A glutamate sits on a helix of bacterial pyruvate-flavodoxin oxidoreductase, a negative charge beside a stretch of greasy side chains and the edge of a β-sheet. That patch was the site for a 63-residue minibinder. Nothing was tested at the bench: every structure and every effect on binding here is a prediction.

Target: MNIFVFDTEVYSNTGGQASKASNIGQVAQFAAAGKETKKKSLAEIAMSYGYVYVAQIAMGANPAQTIKAIAEAEAYHGPSLIIGYAPCEMHSIKGGMMHCQEEMKKAVACGYWNLFRFNPDNLKEGKPAFILDSKAPAGGYQEFLMNEARYSRLTREFPERATELFERNEAAAKERYEHLLKLVELYK

Starting binder: MTLKELVEMLAEIIAKLDPNVKVKSIRKPSPYGDEDYSIIVFKKDKKTGKYVKVREYHVGLIN

Folding the sequences together gives this model.
Amino acid sequence: MNIFVFDTEVYSNTGGQASKASNIGQVAQFAAAGKETKKKSLAEIAMSYGYVYVAQIAMGANPAQTIKAIAEAEAYHGPSLIIGYAPCEMHSIKGGMMHCQEEMKKAVACGYWNLFRFNPDNLKEGKPAFILDSKAPAGGYQEFLMNEARYSRLTREFPERATELFERNEAAAKERYEHLLKLVELYK
Amino acid sequence: MTLKELVEMLAEIIAKLDPNVKVKSIRKPSPYGDEDYSIIVFKKDKKTGKYVKVREYHVGLIN
């Protein structure tokens, strides 16, 4: 079984729902949506089976990494799951597809989205199975959030809660990167 | 970017990886009212010269 999924927290527009799939600070119709559990890592759940090829990609941010992930999934004899970032601007006609590529780059650069590949065959061969393809967060996280309509809307409706939620969101992103570094060591 | 556009880009990438591969995308009805797609990969059989299905990707959104 081979699956591509695009992260739809951007498309869900669930509004006032605080879902387990929602990122911290994702817009809701009221501040309650900003009070949510950490987003579950679908990638880590899939990796835990030990026989699934897993990758996170952002096609506009790193085309070479995207091609490599797809090529590896094509060569893998088993199930695969590739998770792509789908930017919120697709719901806005302003800037359209050209802005999608730039937003993907910003998301990866600031650490909002991470790029990696997990190849279970490397476990069998004693090779590094988890490869982190994105760099440490380079800053600009708050600017990235404010560029996203779903997050900037929260600043208008709930300005004090938005500030707190955005800070927690960035802190969570830094913690996530540190966790990914531990996965590199774990699967080395 | 729509799901259809993402599927077309993915299919193009897969098709470029191997000149002996043809790729087809199919829109599928979703039980949840969303769109889903399949990307079907065909590879030329060396013995017959005919394209046979070798892989299928299910493409969807996470909610």

The binder's third strand began paired with the target strand carrying Asn2, Phe4 and Phe6, while its helix covered both phenylalanines, Met59, Ile67 and Ile70. The glutamate, Glu74, met the binder's Arg55 and Tyr57. Each trial altered the best design so far, called the reference.

The first trial was V54T, and the predicted outcome was a gain of affinity. Neither valine nor threonine at this spot on the binder's third strand kept steady contact with the target, so the interface offers no explanation. The change was carried forward.

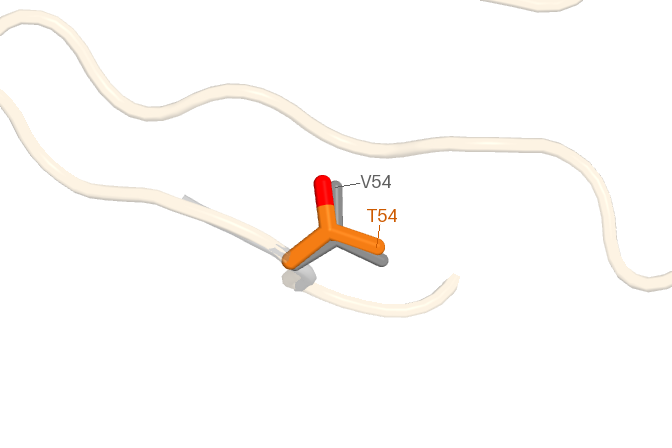
V54T, with no target residue near enough to draw; close-ups show the old side chain in gray, the new in orange and target residues in blue. Here and below, any dashes link polar atoms that lie close in one sampled model; the description keeps to bonds found in a majority of the models.

In the R55M variant, modelled binding was far weaker than in the reference. The binder's Arg55 had formed a salt bridge with Glu74 and hydrogen bonds to the target's Asn2 and the backbone of Glu74 and Tyr76. Methionine still lay against Asn2 and Glu74 but cannot donate hydrogen bonds, which probably accounts for the loss.

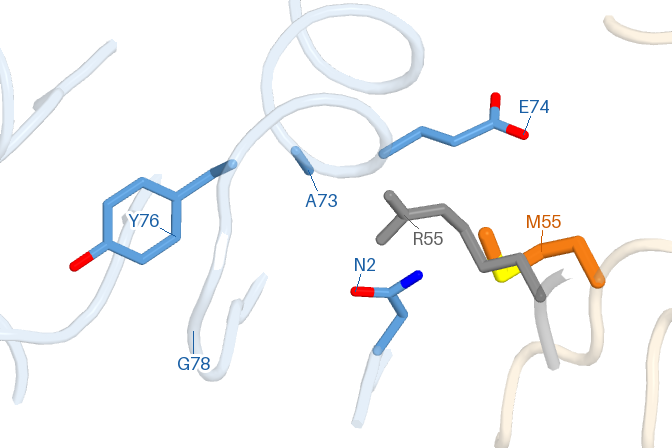
R55M beside the target's Asn2, Ala73, Glu74 and Tyr76.

Making L6N and V59I together would probably compromise binding. On the binder's helix, asparagine touched the target's Phe6 and Met59 as leucine had, but brought a polar amide to greasy neighbors. On the strand, isoleucine kept valine's contact with the target's Phe6 and lost Phe4. Either change could be responsible.

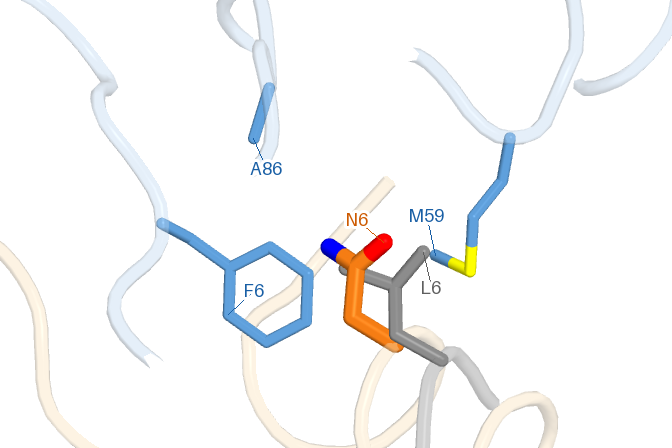
L6N with the target's Phe6, Met59 and Ala86.

L17Y came with a predicted loss of affinity. The binder's Leu17 had rested on Ile70 and Ala71 of the target helix, whereas tyrosine lay against Pro63 and Ile67. The pose shifted, and the binder's Arg55 lost its salt bridge, suggesting that the ring was too large for leucine's place.

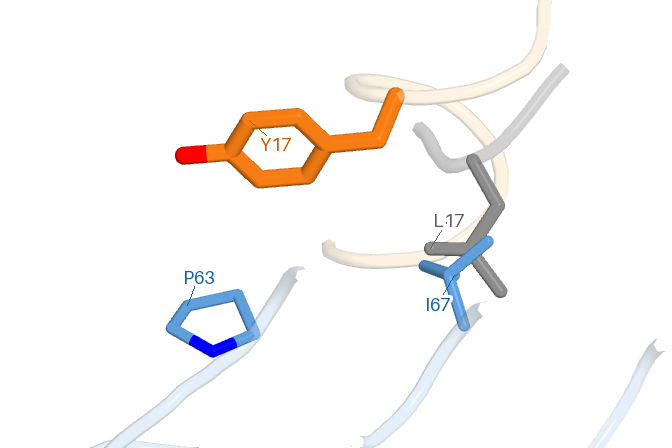
L17Y near the target's Pro63 and Ile67, with the old binder laid onto the new pose.

With I14Q, computed binding was far weaker. Ile14, on the binder's helix, had leaned on the target's Ile70 and Glu74. The variant could not be placed on the target with confidence, so its contacts are unknown, though a polar amide plausibly makes a poor cover for Ile70.

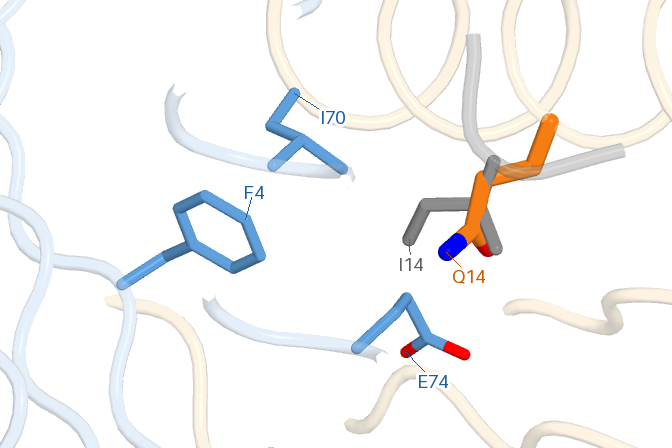
I14Q near the target's Phe4, Ile70 and Glu74, with the variant laid onto the earlier pose.

The pair I14T and L17N would be expected to damage binding badly. Threonine only grazed the target's Ile70 and Glu74, and asparagine found no lasting partner. The binder's Ile13 also left Ile70. The two changes cannot be separated, but this face of the helix seems to need nonpolar bulk.

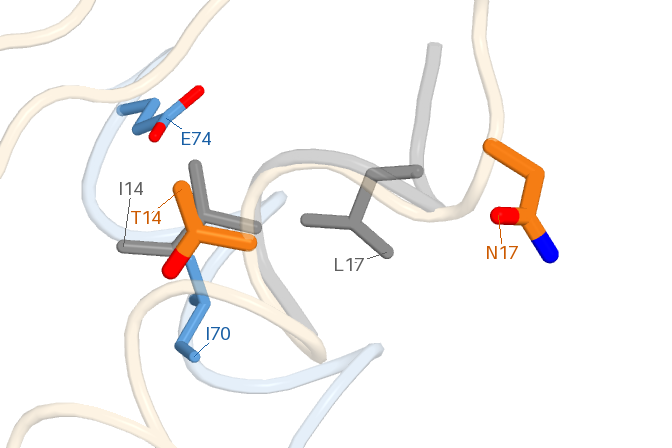
I14T and L17N near the target's Ile70 and Glu74, with the old binder laid onto the new pose.

For R55Y with N63Y, the prediction was a large loss of affinity. Tyrosine at 55 hydrogen-bonded to the target's Asn2 and the backbone of Ala73, but gave up arginine's salt bridge and its bonds to the backbone of Glu74 and Tyr76. At the binder's tip, Tyr63 met the target's Tyr11, where asparagine had only brushed the surface. A neutral hydroxyl may be a poor substitute for a charged donor, although the second change clouds that reading.

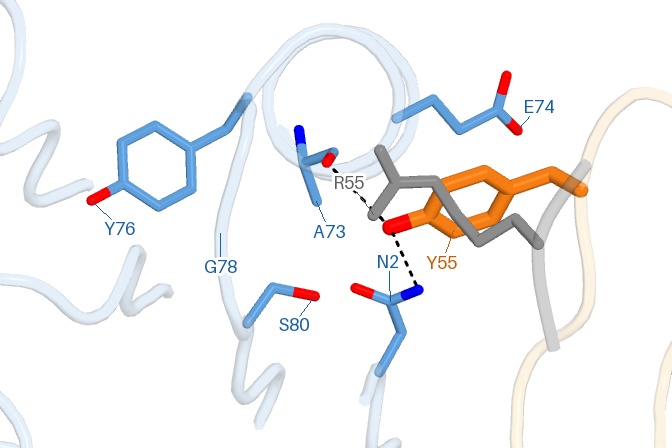
R55Y among the target's Asn2, Ala73, Glu74 and Tyr76.

The variant combining R55K and G60F bound more strongly in the model. Lysine lacked arginine's salt bridge and its bond to Asn2, but hydrogen-bonded to the target backbone at Ala73, Glu74 and Tyr76. Carbonyls at the end of a helix are natural partners for a positive group, and they may matter more here than the salt bridge.

At binder position 60, phenylalanine kept glycine's backbone pairing with the target's Phe4 and Phe6, and added a ring against Ile3, Val5, Lys20 and Ile24. The binder's Asp34 also gained a salt bridge to Lys20. Burying that extra surface is a plausible benefit, but neither change was tried alone. Both entered the reference.

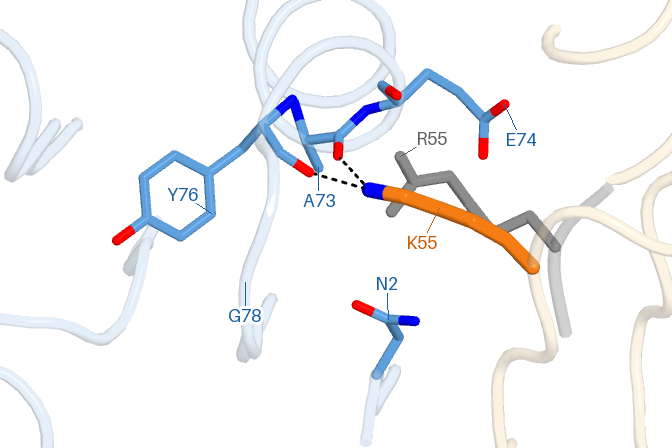
R55K with the target's Asn2, Ala73, Glu74 and Tyr76.

L61I with I62K would probably leave binding about where it was. Near the end of the binder's strand, isoleucine at 61 made only glancing contact, giving up leucine's hold on the target's Phe6 and Met90. Lysine at 62 kept the backbone pairing and the contact with Val5, and formed a salt bridge with the target's Asp7. A gain and a loss may have cancelled, and the reference stayed.

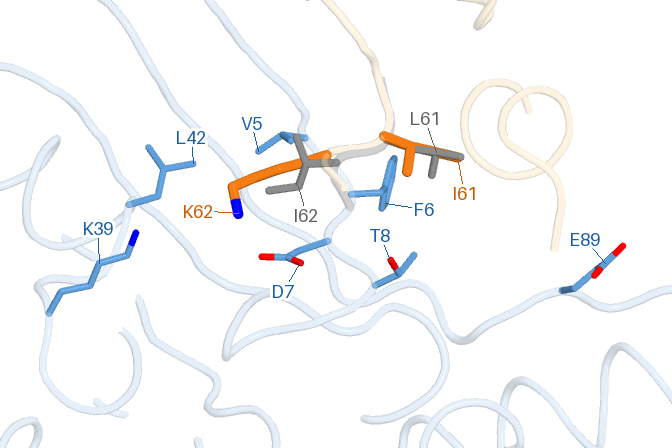
L61I and I62K near the target's Val5, Phe6, Asp7 and Thr8.

K55I with F60L brought a steep drop in predicted affinity. Isoleucine touched the target's Asn2 and Glu74 but offered none of lysine's hydrogen bonds, echoing methionine at that position. Leucine preserved the strand pairing, yet reached only Val5 of the patch phenylalanine had covered. Both losses could have contributed.

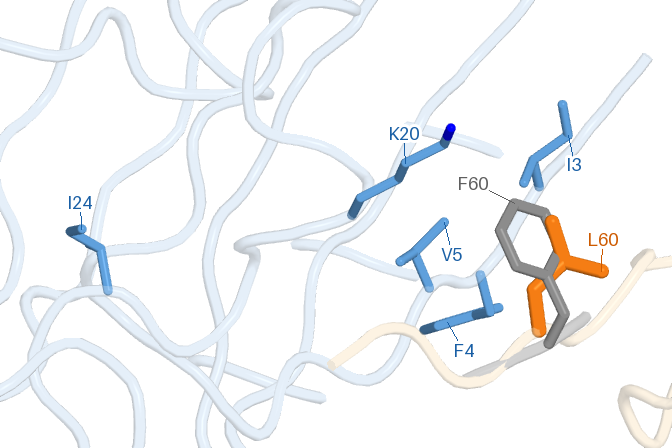
F60L beside the target's Ile3, Val5, Lys20 and Ile24.

In the V41F variant, modelled binding was about as strong as in the reference. Valine, on the binder's second strand, had hardly reached Glu74, while phenylalanine settled against both it and the target's Ile70. However, the binder's Ile13 lost Ile70 and its Ile14 lost Glu74, so the ring may simply have traded one contact for another. It was not kept.

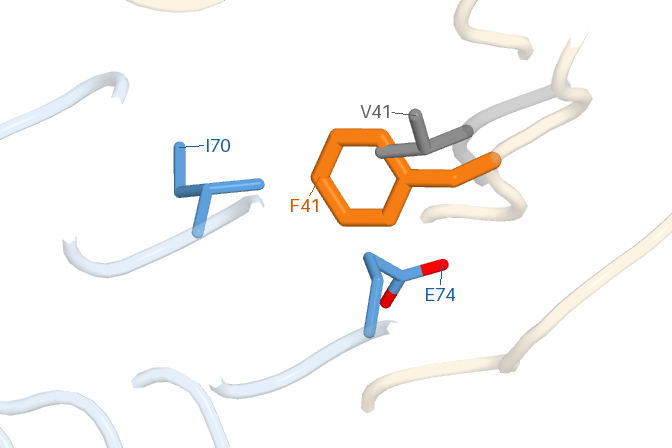
V41F near the target's Ile70 and Glu74, with the old binder laid onto the new pose.

Y57F would be expected to weaken binding severely. The change removed just a hydroxyl from the binder's third strand, the one hydrogen-bonded to Glu74. The ring stayed against the target's Asn2 and Phe4, but left Glu74 for Ala73 and Ile82, and the binder's helix lost some of its contacts too. That hydrogen bond appears to help hold the whole arrangement in place.

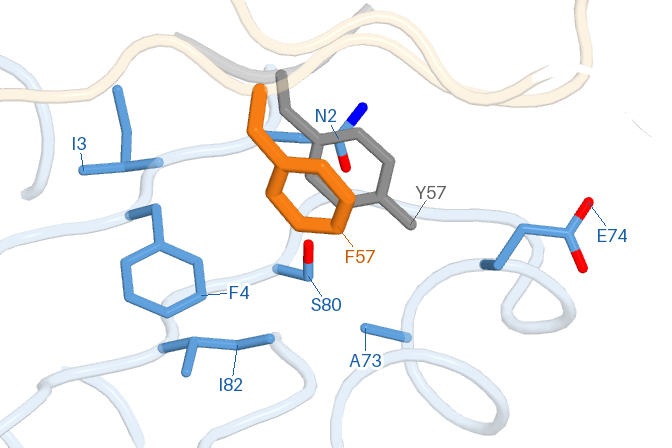
Y57F among the target's Asn2, Phe4, Ala73, Glu74 and Ile82.

L10F gave essentially no change in predicted affinity and was set aside. Leucine on the binder's helix had touched the target's Phe4, Phe6 and Met59. Phenylalanine exchanged Phe6 for the target's Ile57 and Ile70, while the binder's Asp34 lost its salt bridge. There was apparently room for a ring, but no net reward.

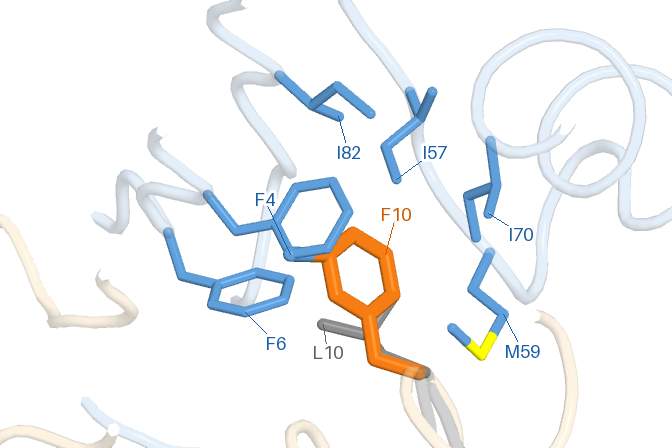
L10F with the target's Phe4, Phe6, Ile57, Met59 and Ile70.

With M1L, computed binding roughly matched the reference, which was retained. The binder's first residue exchanged a backbone hydrogen bond with the target's Glu89 for side-chain contact with Met97 and Cys100. This end of the chain moved between partners from model to model, so it is probably loosely held.

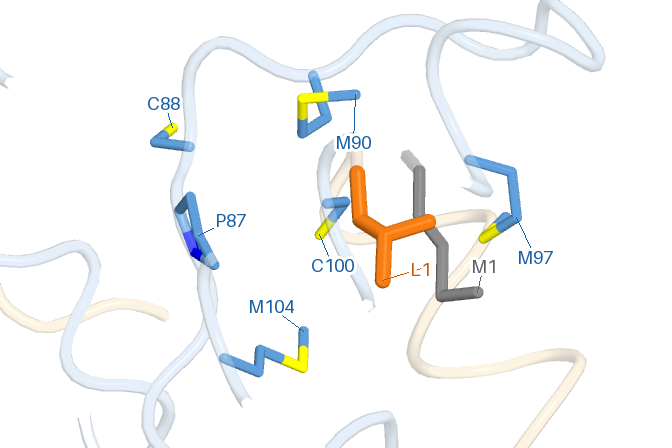
M1L near the target's Pro87, Cys88, Met97 and Cys100.

L6M would likely have little effect on binding. On the binder's helix, methionine kept leucine's contact with the target's Phe6 and extended to Met59 and Ala86. Either greasy side chain seems adequate here, and leucine stayed.

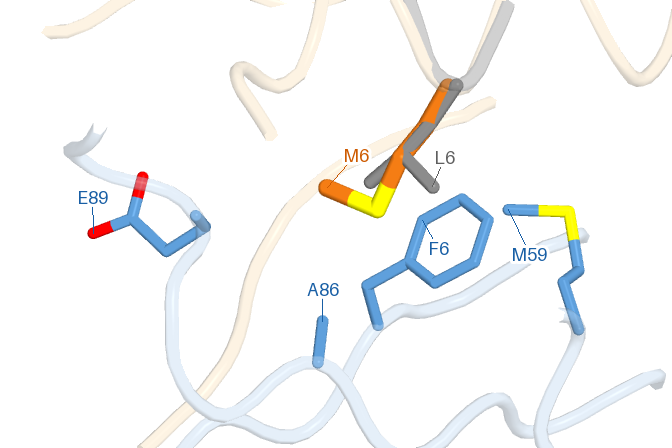
L6M beside the target's Phe6, Met59 and Ala86.

For L10V, the model predicted a gain of affinity. Valine held on to the target's Phe4 and Met59 but no longer reached Phe6, and the binder's Tyr57 lost its contact with Phe4. The contacts do not explain the gain, and since phenylalanine was tolerated here, simple crowding is an unconvincing reason. Valine joined the reference.

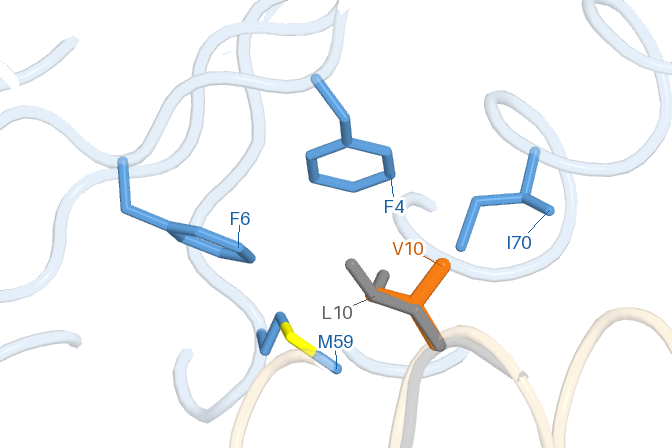
L10V with the target's Phe4, Phe6, Met59 and Ile70.

The variant with V10L and H58I bound more weakly in the model. The restored leucine touched the target's Phe4 and Phe6 but not Met59. On the binder's strand, isoleucine preserved histidine's backbone pairing with Asn2 and Phe4 while losing contact with the target's Met1. Undoing the previous change could explain the drop, so the effect of H58I is uncertain.

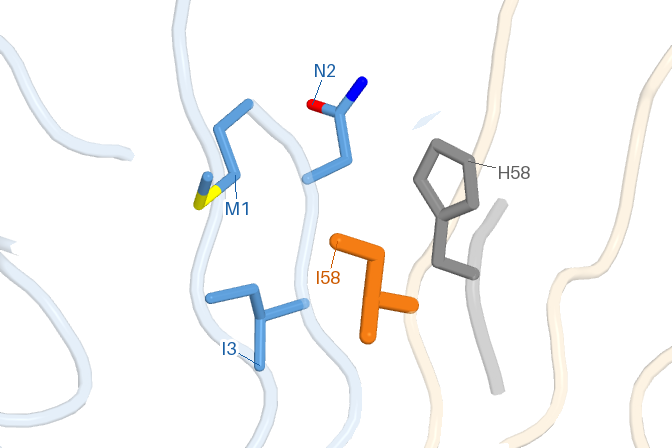
H58I beside the target's Met1, Asn2 and Ile3.

The best design overall therefore carried L10V, V54T, R55K and G60F. It had a confidently modelled interface and was predicted to bind far better than the starting binder.

Final binder: MTLKELVEMVAEIIAKLDPNVKVKSIRKPSPYGDEDYSIIVFKKDKKTGKYVKTKEYHVFLIN

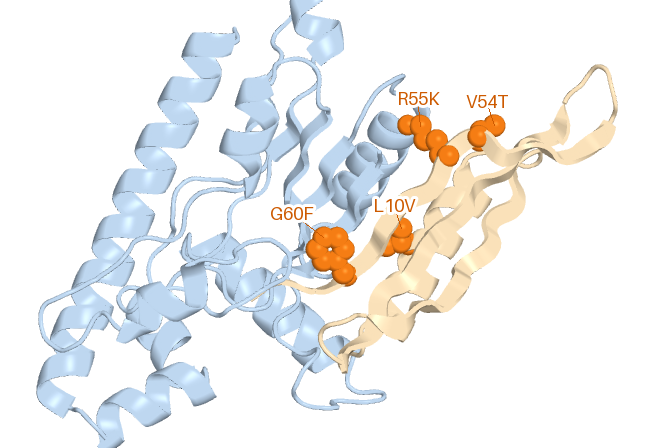
The final complex, with the target in pale blue, the binder in pale orange and the side chains that differ from the start as orange spheres.

For this target, the predictions favor a binder that extends its sheet, pairing positions 58, 60 and 62 with the target backbone from Asn2 to Thr8. They favor tyrosine at binder position 57, with its hydroxyl on Glu74, and a positive hydrogen-bond donor at 55 facing the target backbone from Ala73 to Tyr76. Lysine at 55 did well in combination with phenylalanine at 60, which covered the target's Ile3, Val5 and Lys20.

On the binder's helix, the models prefer nonpolar side chains: valine at 10 against the target's Phe4 and Met59, leucine or methionine at 6 against Phe6, and aliphatic residues at 13, 14 and 17 over Ile70. They argue against polar replacements on that face, tyrosine at 17, an uncharged residue at 55, and removing the hydroxyl at 57.